Mutations at the interface of a nanobody with Mediator subunit 31

A tyrosine, one helical turn from a histidine, marks the site addressed here on Mediator of RNA polymerase II transcription subunit 31 from leotiomyceta. The surrounding surface is largely helical, mixing aromatic side chains with glutamates and glutamines. All structures and effects below are computed, and none has been confirmed by experiment.

Target: MATEAADVKMDSPPAIPDDEPKYGGYSRFEIELEFVQSLANPFYLNHLASQKLLSQPAFIAYLAYLQYWSTPPYLKYLTYPGPTLKHLELLQTERFRTEIMSPDLVQALVEGGMKAAVDWHRE

Starting nanobody: QVQLAESGGGLVQPGGSLRLSCSASGGKSVRADMGWYRQAPGKQRELVASILIIPFGITNYADSVKGRFTISRDNVEKRVYLEMNNLKPEDTAVYYCNAFVAMDEYWGQGTQVTVSS

Modelled complex:
């Protein structure tokens, strides 16, 4: 495979909204910003798992693509970069994608925040 | 605050078709994940179909409805449709619209679908 992600077509990151006019809709930048930030919420991660989305190759490749939010200039737009980016990183592992179905893991992430997310794989 | 409005349920003969509609109104979010769940008497609520609103869109279906049901969306109005074809008595249930909007989950009141000869 040409990339470390699943065999999905990689797109360029979207244009920054300051450079893109809006005409009756939302830009790709706005949609992806709102989506990636929703990953900070452990309940939303559980929801994605319950929809069987975290086992779909196209969605897994999309999660890998979203890692562009970890780099400038995109990084500065995240309201909660710590939890957002850490959860995105964990979602790159099959074990985390499987285990986020567990209410115990969801609870741990809600109560422990970044510390719980950093410590998860060491167990 | 988001409100979900469902329509389209009813009574239909086996082999028949129905189209459910759900719209989300209110809130400031630029996107919503929407879907349909159903609950038959004495059973747990189960996913029927969902659509994730991202640039390329992803749909998901329960195995029991694949090939018979189709979910589609109208992004401008945050509206989702469930086209139900070749309905069977086991499809009888209350169908609920579900949405995740701005990190919150919302549910509709439900619409009854009854498939009976």
């Amino acid at each position: 495979m040409a990339t470390e992600a699943a065999d999905v077509k990689m797109d360029s990151p979207p244009a920054i909204p300051d450079d893109e006019p809006k005409y009756g809709g939302y830009s790709r930048f706005e949609i992806e910003l709102e989506f990636v930030q929703s990953l900070a919420n452990p309940f939303y991660l559980n929801h994605l798992a319950s929809q069987k989305l975290l086992s779909q190759p196209a969605f897994i490749a999309y999660l890998a693509y979203l890692q562009y939010w970890s780099t400038p200039p995109y990084l500065k737009y995240l309201t909660y970069p710590g939890p957002t980016l850490k959860h995105l990183e964990l979602l790159q592992t099959e074990r985390f994608r499987t285990e986020i179905m567990s209410p115990d893991l969801v609870q741990a992430l809600v109560e422990g925040g970044m510390k719980a997310a950093v410590d998860w794989h060491r167990e | 605050q988001v409100q979900l409005a469902e329509s389209g349920g009813g009574l239909v003969q086996p082999g028949g078709s129905l189209r459910l509609s759900c719209s989300a109104s209110g809130g400031k979010s630029v996107r919503a994940d929407m879907g349909w769940y159903r609950q038959a008497p004495g059973k747990q609520r189960e996913l029927v179909a969902s659509i994730l609103i991202i640039p390329f869109g992803i749909t998901n279906y329960a195995d029991s409805v694949k090939g018979r049901f189709t979910i589609s969306r109208d992004n401008v109005e945050k509206r989702v449709y469930l086209e139900m074809n070749n309905l069977k008595p086991e499809d009888t249930a209350v169908y609920y619209c579900n949405a995740f909007v701005a990190m919150d989950e919302y549910w509709g009141q439900g619409t009854q679908v009854t498939v009976s000869s």

Numbering runs sequentially along each chain rather than by an antibody scheme. Every mutation is in the nanobody, and each mutant is compared with the parent, the best design so far.

1. R31W and F100D replace a CDR1 arginine lying against target E34 and F35 and a CDR3 phenylalanine resting on target Y44 and H47. The mutant's affinity probably sinks far below the parent's. No reliable pose emerges. Either the bulky indole or a charge against the target's rings could be responsible.

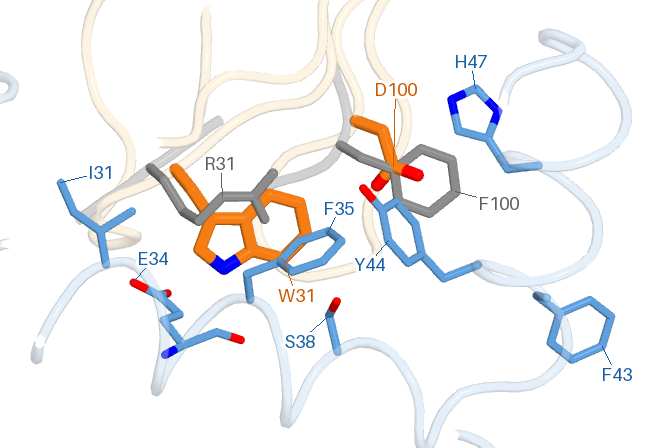
R31W and F100D near target E34, F35, Y44 and H47, with old side chains gray, new ones orange and target residues blue. The close-ups each come from a single predicted structure, whose polar contacts are dashed; the text goes by what most predictions agree on, which may be fewer bonds.

2. R31L changes the same arginine, while I58S removes a CDR2 side chain touching target F59. Predicted binding holds steady. Neither new residue keeps a stable contact, and the nanobody shifts, losing hydrogen bonds to target E34 and Q51. New packing against target Y26, I31 and L53 may compensate.

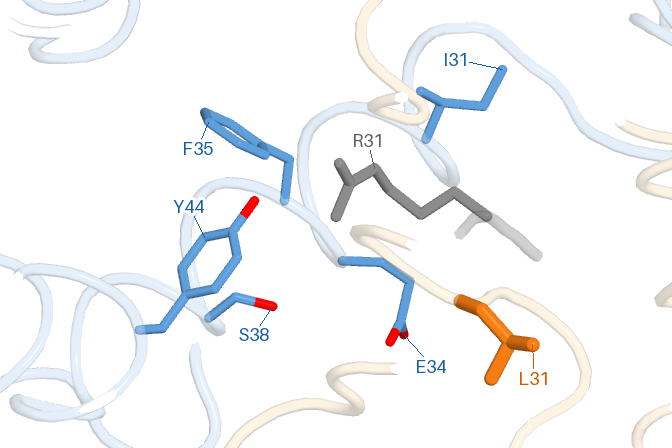
R31L near target I31, E34 and F35.

3. I54P alters a CDR2 isoleucine set against target F35 and Y62. Modelled affinity stands below the parent's. The proline meets target I31 instead, and neighbouring P55 leaves target R28. Proline probably lacks the reach to cover the aromatic pair.

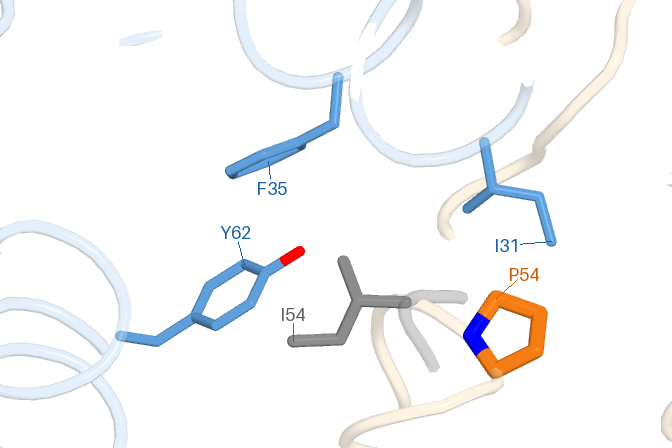
I54P with target I31, F35 and Y62.

4. I53V shortens a CDR2 residue that only grazes target I31. The mutant's affinity probably stays level with the parent's. Valine makes the same marginal contact, suggesting that the deleted methyl group contributes little.

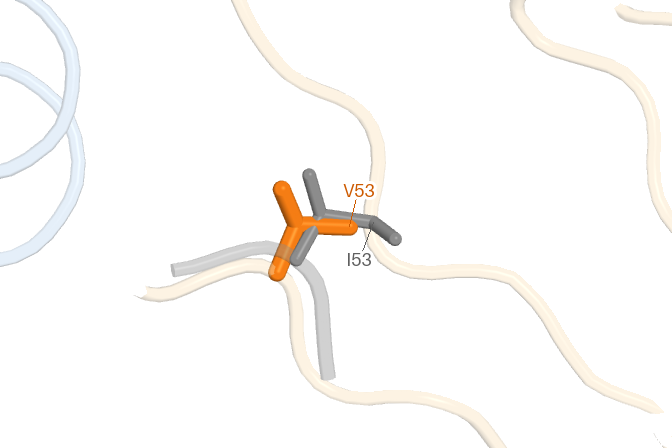
I53V, with no target residue near enough to draw.

5. I54V and I58N change the isoleucines covering target F35 and Y62, and target F59, respectively. Predicted binding deteriorates, and the model finds no convincing pose. Thinner hydrophobic cover over these rings is a plausible cause, although the mutations cannot be separated.

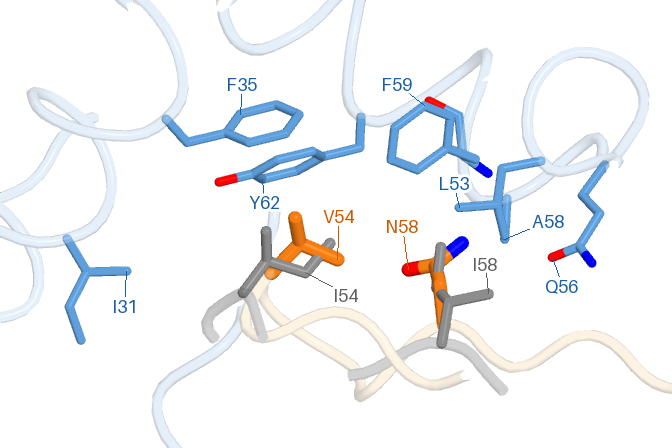
I54V and I58N near target F35, F59 and Y62.

6. S50A removes a CDR2 hydroxyl bonded to target Q51, and F56Y adds one to a ring touching target Y62. Expected affinity remains about level with the parent's. A50 still touches the glutamine, while Y56 keeps its contact, reaches target M10 and hydrogen-bonds to the backbone of target D11. Gain and loss may cancel, or both may be minor.

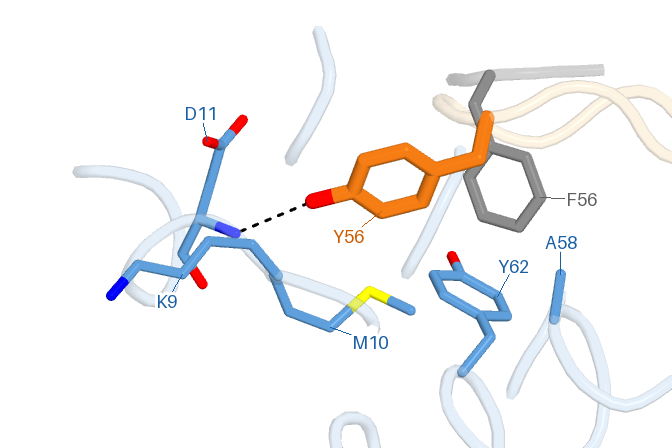
F56Y with target M10, D11 and Y62.

7. R31F replaces the arginine that packs against target E34 and F35 and bonds to E34 through its backbone; I53P replaces the isoleucine skimming target I31. Affinity probably rises, and this mutant becomes the parent. In a shifted pose, F31 lies against target Y26, I31 and E34, P53 meets target F35, and P55 reaches target V8 and Y23. This largely nonpolar packing seems to outweigh CDR1's lost hydrogen bonds to E34, though neither mutation can take sole credit.

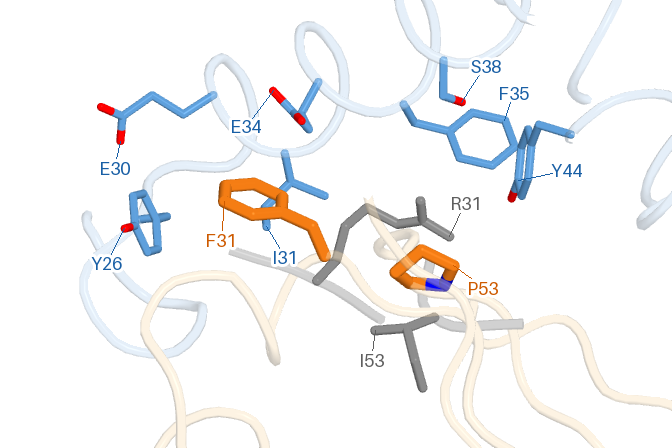
R31F and I53P with target Y26, I31, E34 and F35.

8. A102Q lengthens a CDR3 residue with no lasting target contact. Predicted binding is essentially unchanged. The glutamine hydrogen-bonds to target E34, but such a bond may do little more than replace bonds to water.

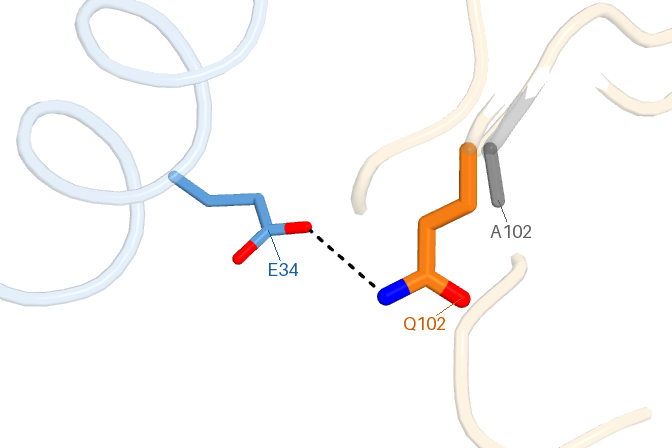
A102Q with target E34.

9. F31H substitutes a polar ring for the phenyl group against target Y26, I31 and E34. Modelled affinity falls far below the parent's. The histidine bonds to E34 but leaves Y26, the pose moves, and binder P55 loses target V8. This patch apparently prefers nonpolar packing to a hydrogen bond.

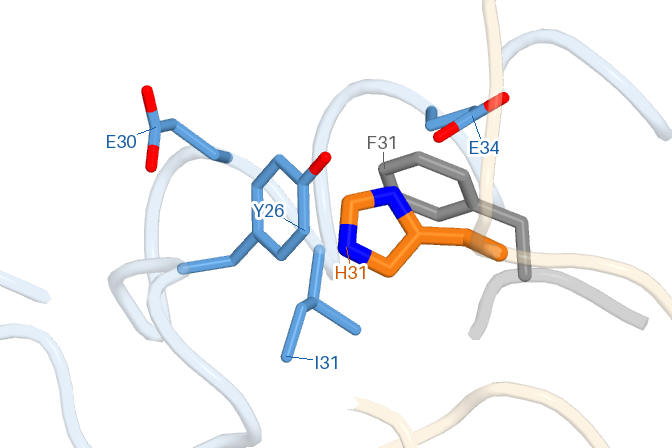
F31H with target Y26, I31 and E34.

10. D33S removes a CDR1 carboxylate that hydrogen-bonds to target Y44 and H47. Affinity probably exceeds the parent's, and the mutation is carried forward. Serine touches Y44 without either bond, while binder F100 gains target F43. The smaller residue may let the phenylalanine settle more fully.

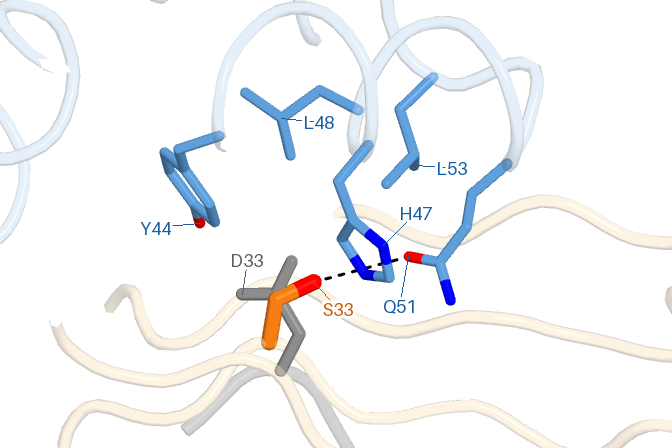
D33S with target Y44, H47 and Q51.

11. S33N enlarges the serine beside target Y44, and P55S replaces a CDR2 proline nestled against target V8, Y23 and I31. Predicted binding deteriorates sharply. N33 bonds to target H47 and Q51, but S55 merely brushes target E32. Losing the proline's packing and rigidity is a likely cost, although the asparagine may share the blame.

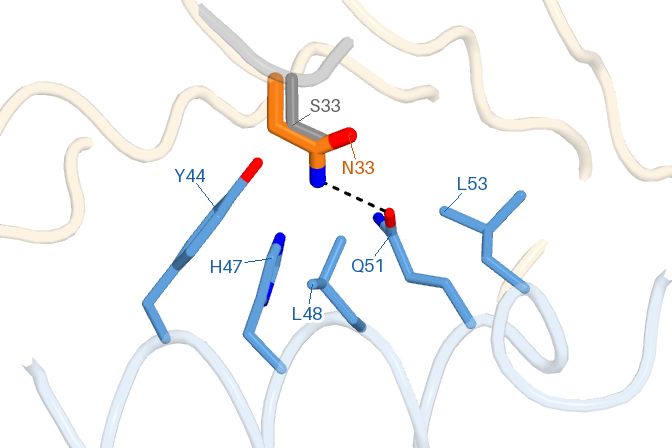
S33N with target Y44, H47 and Q51.

12. S50L enlarges the serine touching target Q51, and P53I restores isoleucine in place of the proline on target F35. Expected affinity stands far below the parent's. L50 adds target H47 and I53 adds target I31, but the pose shifts and binder F31 loses its hold on target Y26, I31 and E34. Added bulk or altered loop shape probably displaces CDR1.

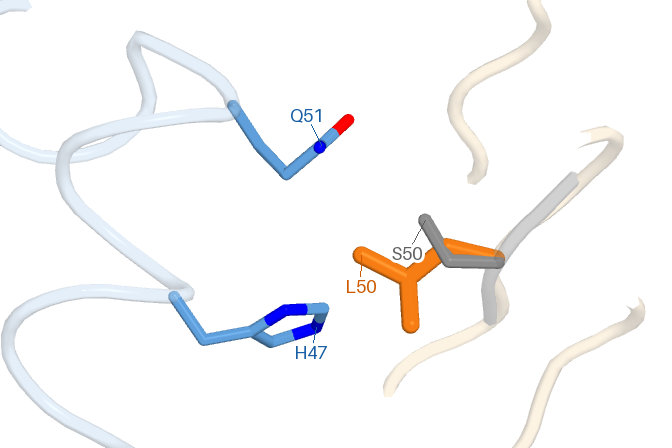
S50L with target H47 and Q51, the old binder laid onto the new pose.

13. F100L replaces the ring lying across target F43, Y44 and H47. The mutant's affinity probably drops below the parent's. Leucine retains Y44 and H47 but misses F43, a loss that may matter while position 33 is serine.

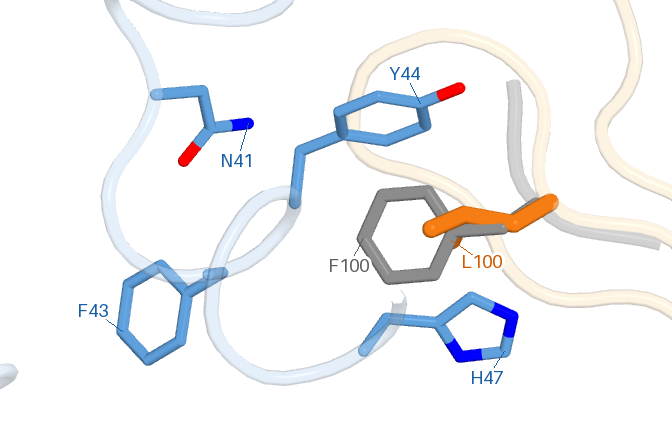
F100L with target F43, Y44 and H47.

14. S33D and F100L together alter the serine on target Y44 and the phenylalanine on target F43, Y44 and H47. Predicted binding improves, making this mutant the parent. D33 regains its bond to Y44, L100 covers Y44 and H47, and binder S50 and the T59 backbone bond to target Q51 and Q56, respectively. Each mutation alone is unfavourable in the preceding parent (mutants 10 and 13), so the positions appear coupled, perhaps because they share the space around Y44.

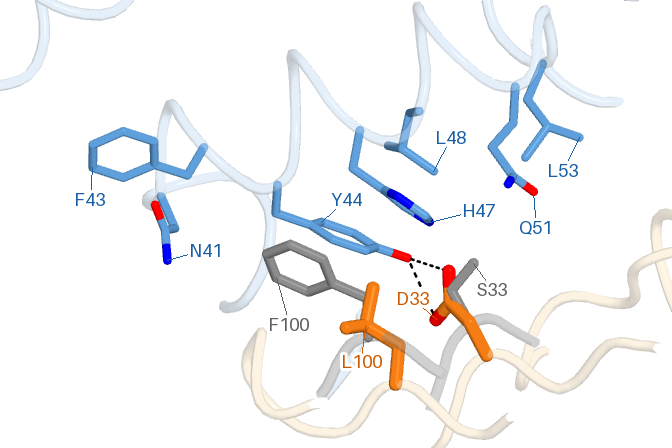
S33D and F100L with target F43, Y44, H47 and Q51.

15. V30Y enlarges a CDR1 valine on target Y26, and P55I replaces the proline against target Y23, I31 and E32. Modelled affinity lies below the parent's. Y30 adds target G24, while I55 trades E32 for target R28. These contacts do not explain the decline, though CDR2 may miss the proline's rigidity.

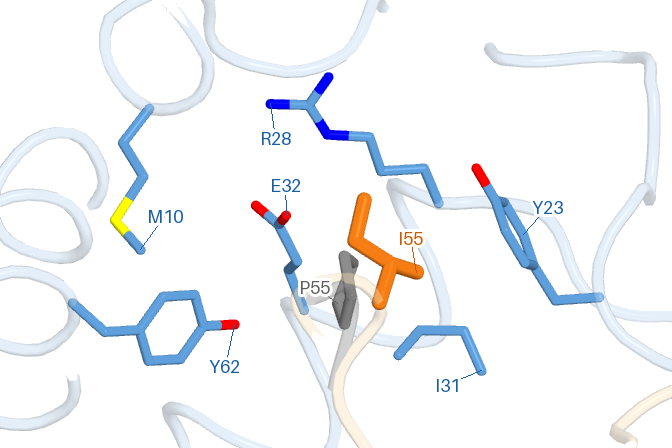
P55I with target Y23, R28, I31 and E32.

16. D33I puts a branched hydrocarbon in place of the aspartate bonded to target Y44. Affinity probably falls far below the parent's. The isoleucine abandons Y44 for target F35 and L53, while binder I54 loses F35 and T59 its bond to target Q56. It seems to intrude on the surface that CDR2 uses.

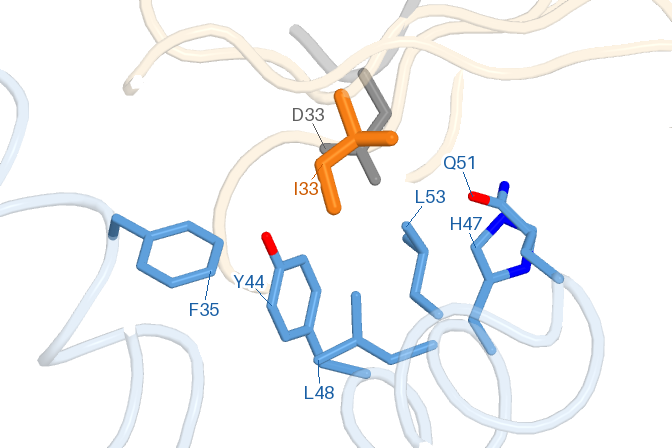
D33I with target F35, Y44 and L53.

17. L52M changes a CDR2 leucine on target L53 and F59, and M103L a CDR3 methionine on target F43 and Y44. Predicted binding weakens. Both keep their partners and M52 adds target F35, but binder P53 loses that ring and S50 its bond to target Q51. The longer M52 may crowd its neighbours, although M103L could also contribute.

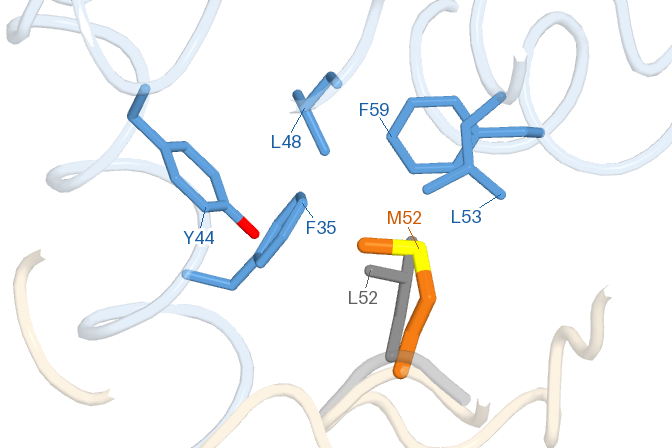
L52M with target F35, L53 and F59.

18. V30G removes the side chain touching target Y26, and D33K reverses the charge beside target Y44. Expected affinity stands far below the parent's, and no dependable pose is found. A looser CDR1, a lysine too long for its space, or both may be responsible.

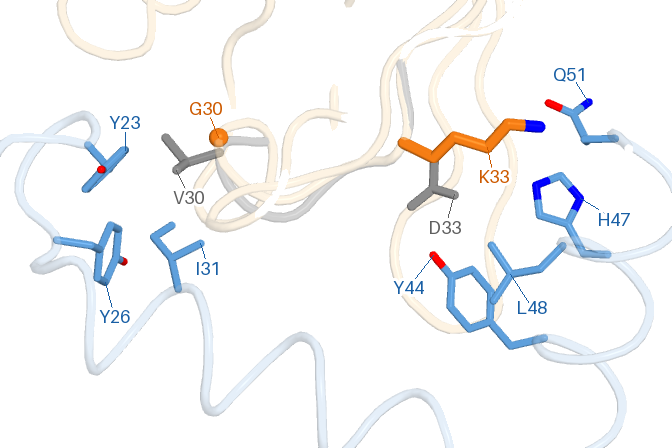
D33K and V30G near target Y26, Y44 and H47, the mutant laid onto the earlier design's pose.

The best design is mutant 14, which differs from the start by R31F, I53P and F100L. Its interface is modelled with confidence, and its predicted binding is far better than that of the starting nanobody.

Final nanobody: QVQLAESGGGLVQPGGSLRLSCSASGGKSVFADMGWYRQAPGKQRELVASILPIPFGITNYADSVKGRFTISRDNVEKRVYLEMNNLKPEDTAVYYCNALVAMDEYWGQGTQVTVSS

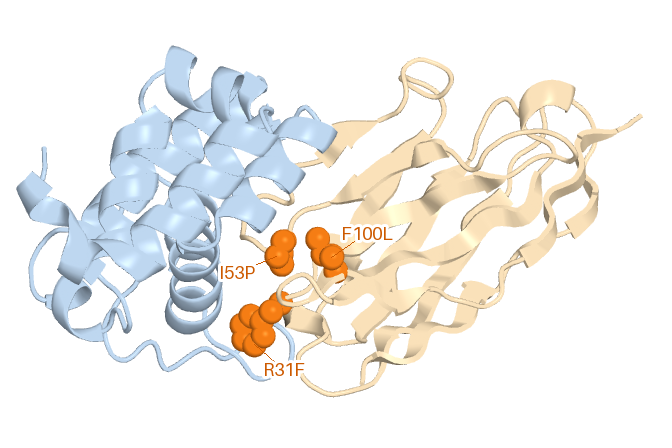
The final complex, with the target pale blue, the nanobody pale orange and side chains that differ from the start as orange spheres.

The predictions favour closely fitted nonpolar contact across this target's helices. In CDR1, phenylalanine at 31 covers target Y26, I31 and E34. In CDR2, prolines at 53 and 55 meet target F35 and the Y23–I31 patch, while L52, I54 and I58 cover the surface formed by target F35, L53, F59 and Y62. Around target Y44, binder positions 33 and 100 are best chosen together: aspartate with leucine is preferred, followed by serine with phenylalanine. Binder Y37, S50, T59 and N60 supply a polar rim against target Q51 and Q56.

The predictions disfavour histidine at 31, isoleucine at 33 and proline at 54. With less certainty, since these come from paired mutations, they also discourage bulk at 50, lysine at 33, aspartate at 100 and the loss of either CDR2 proline. An added hydrogen bond to target E34 brings no predicted gain and is a poor exchange for existing packing.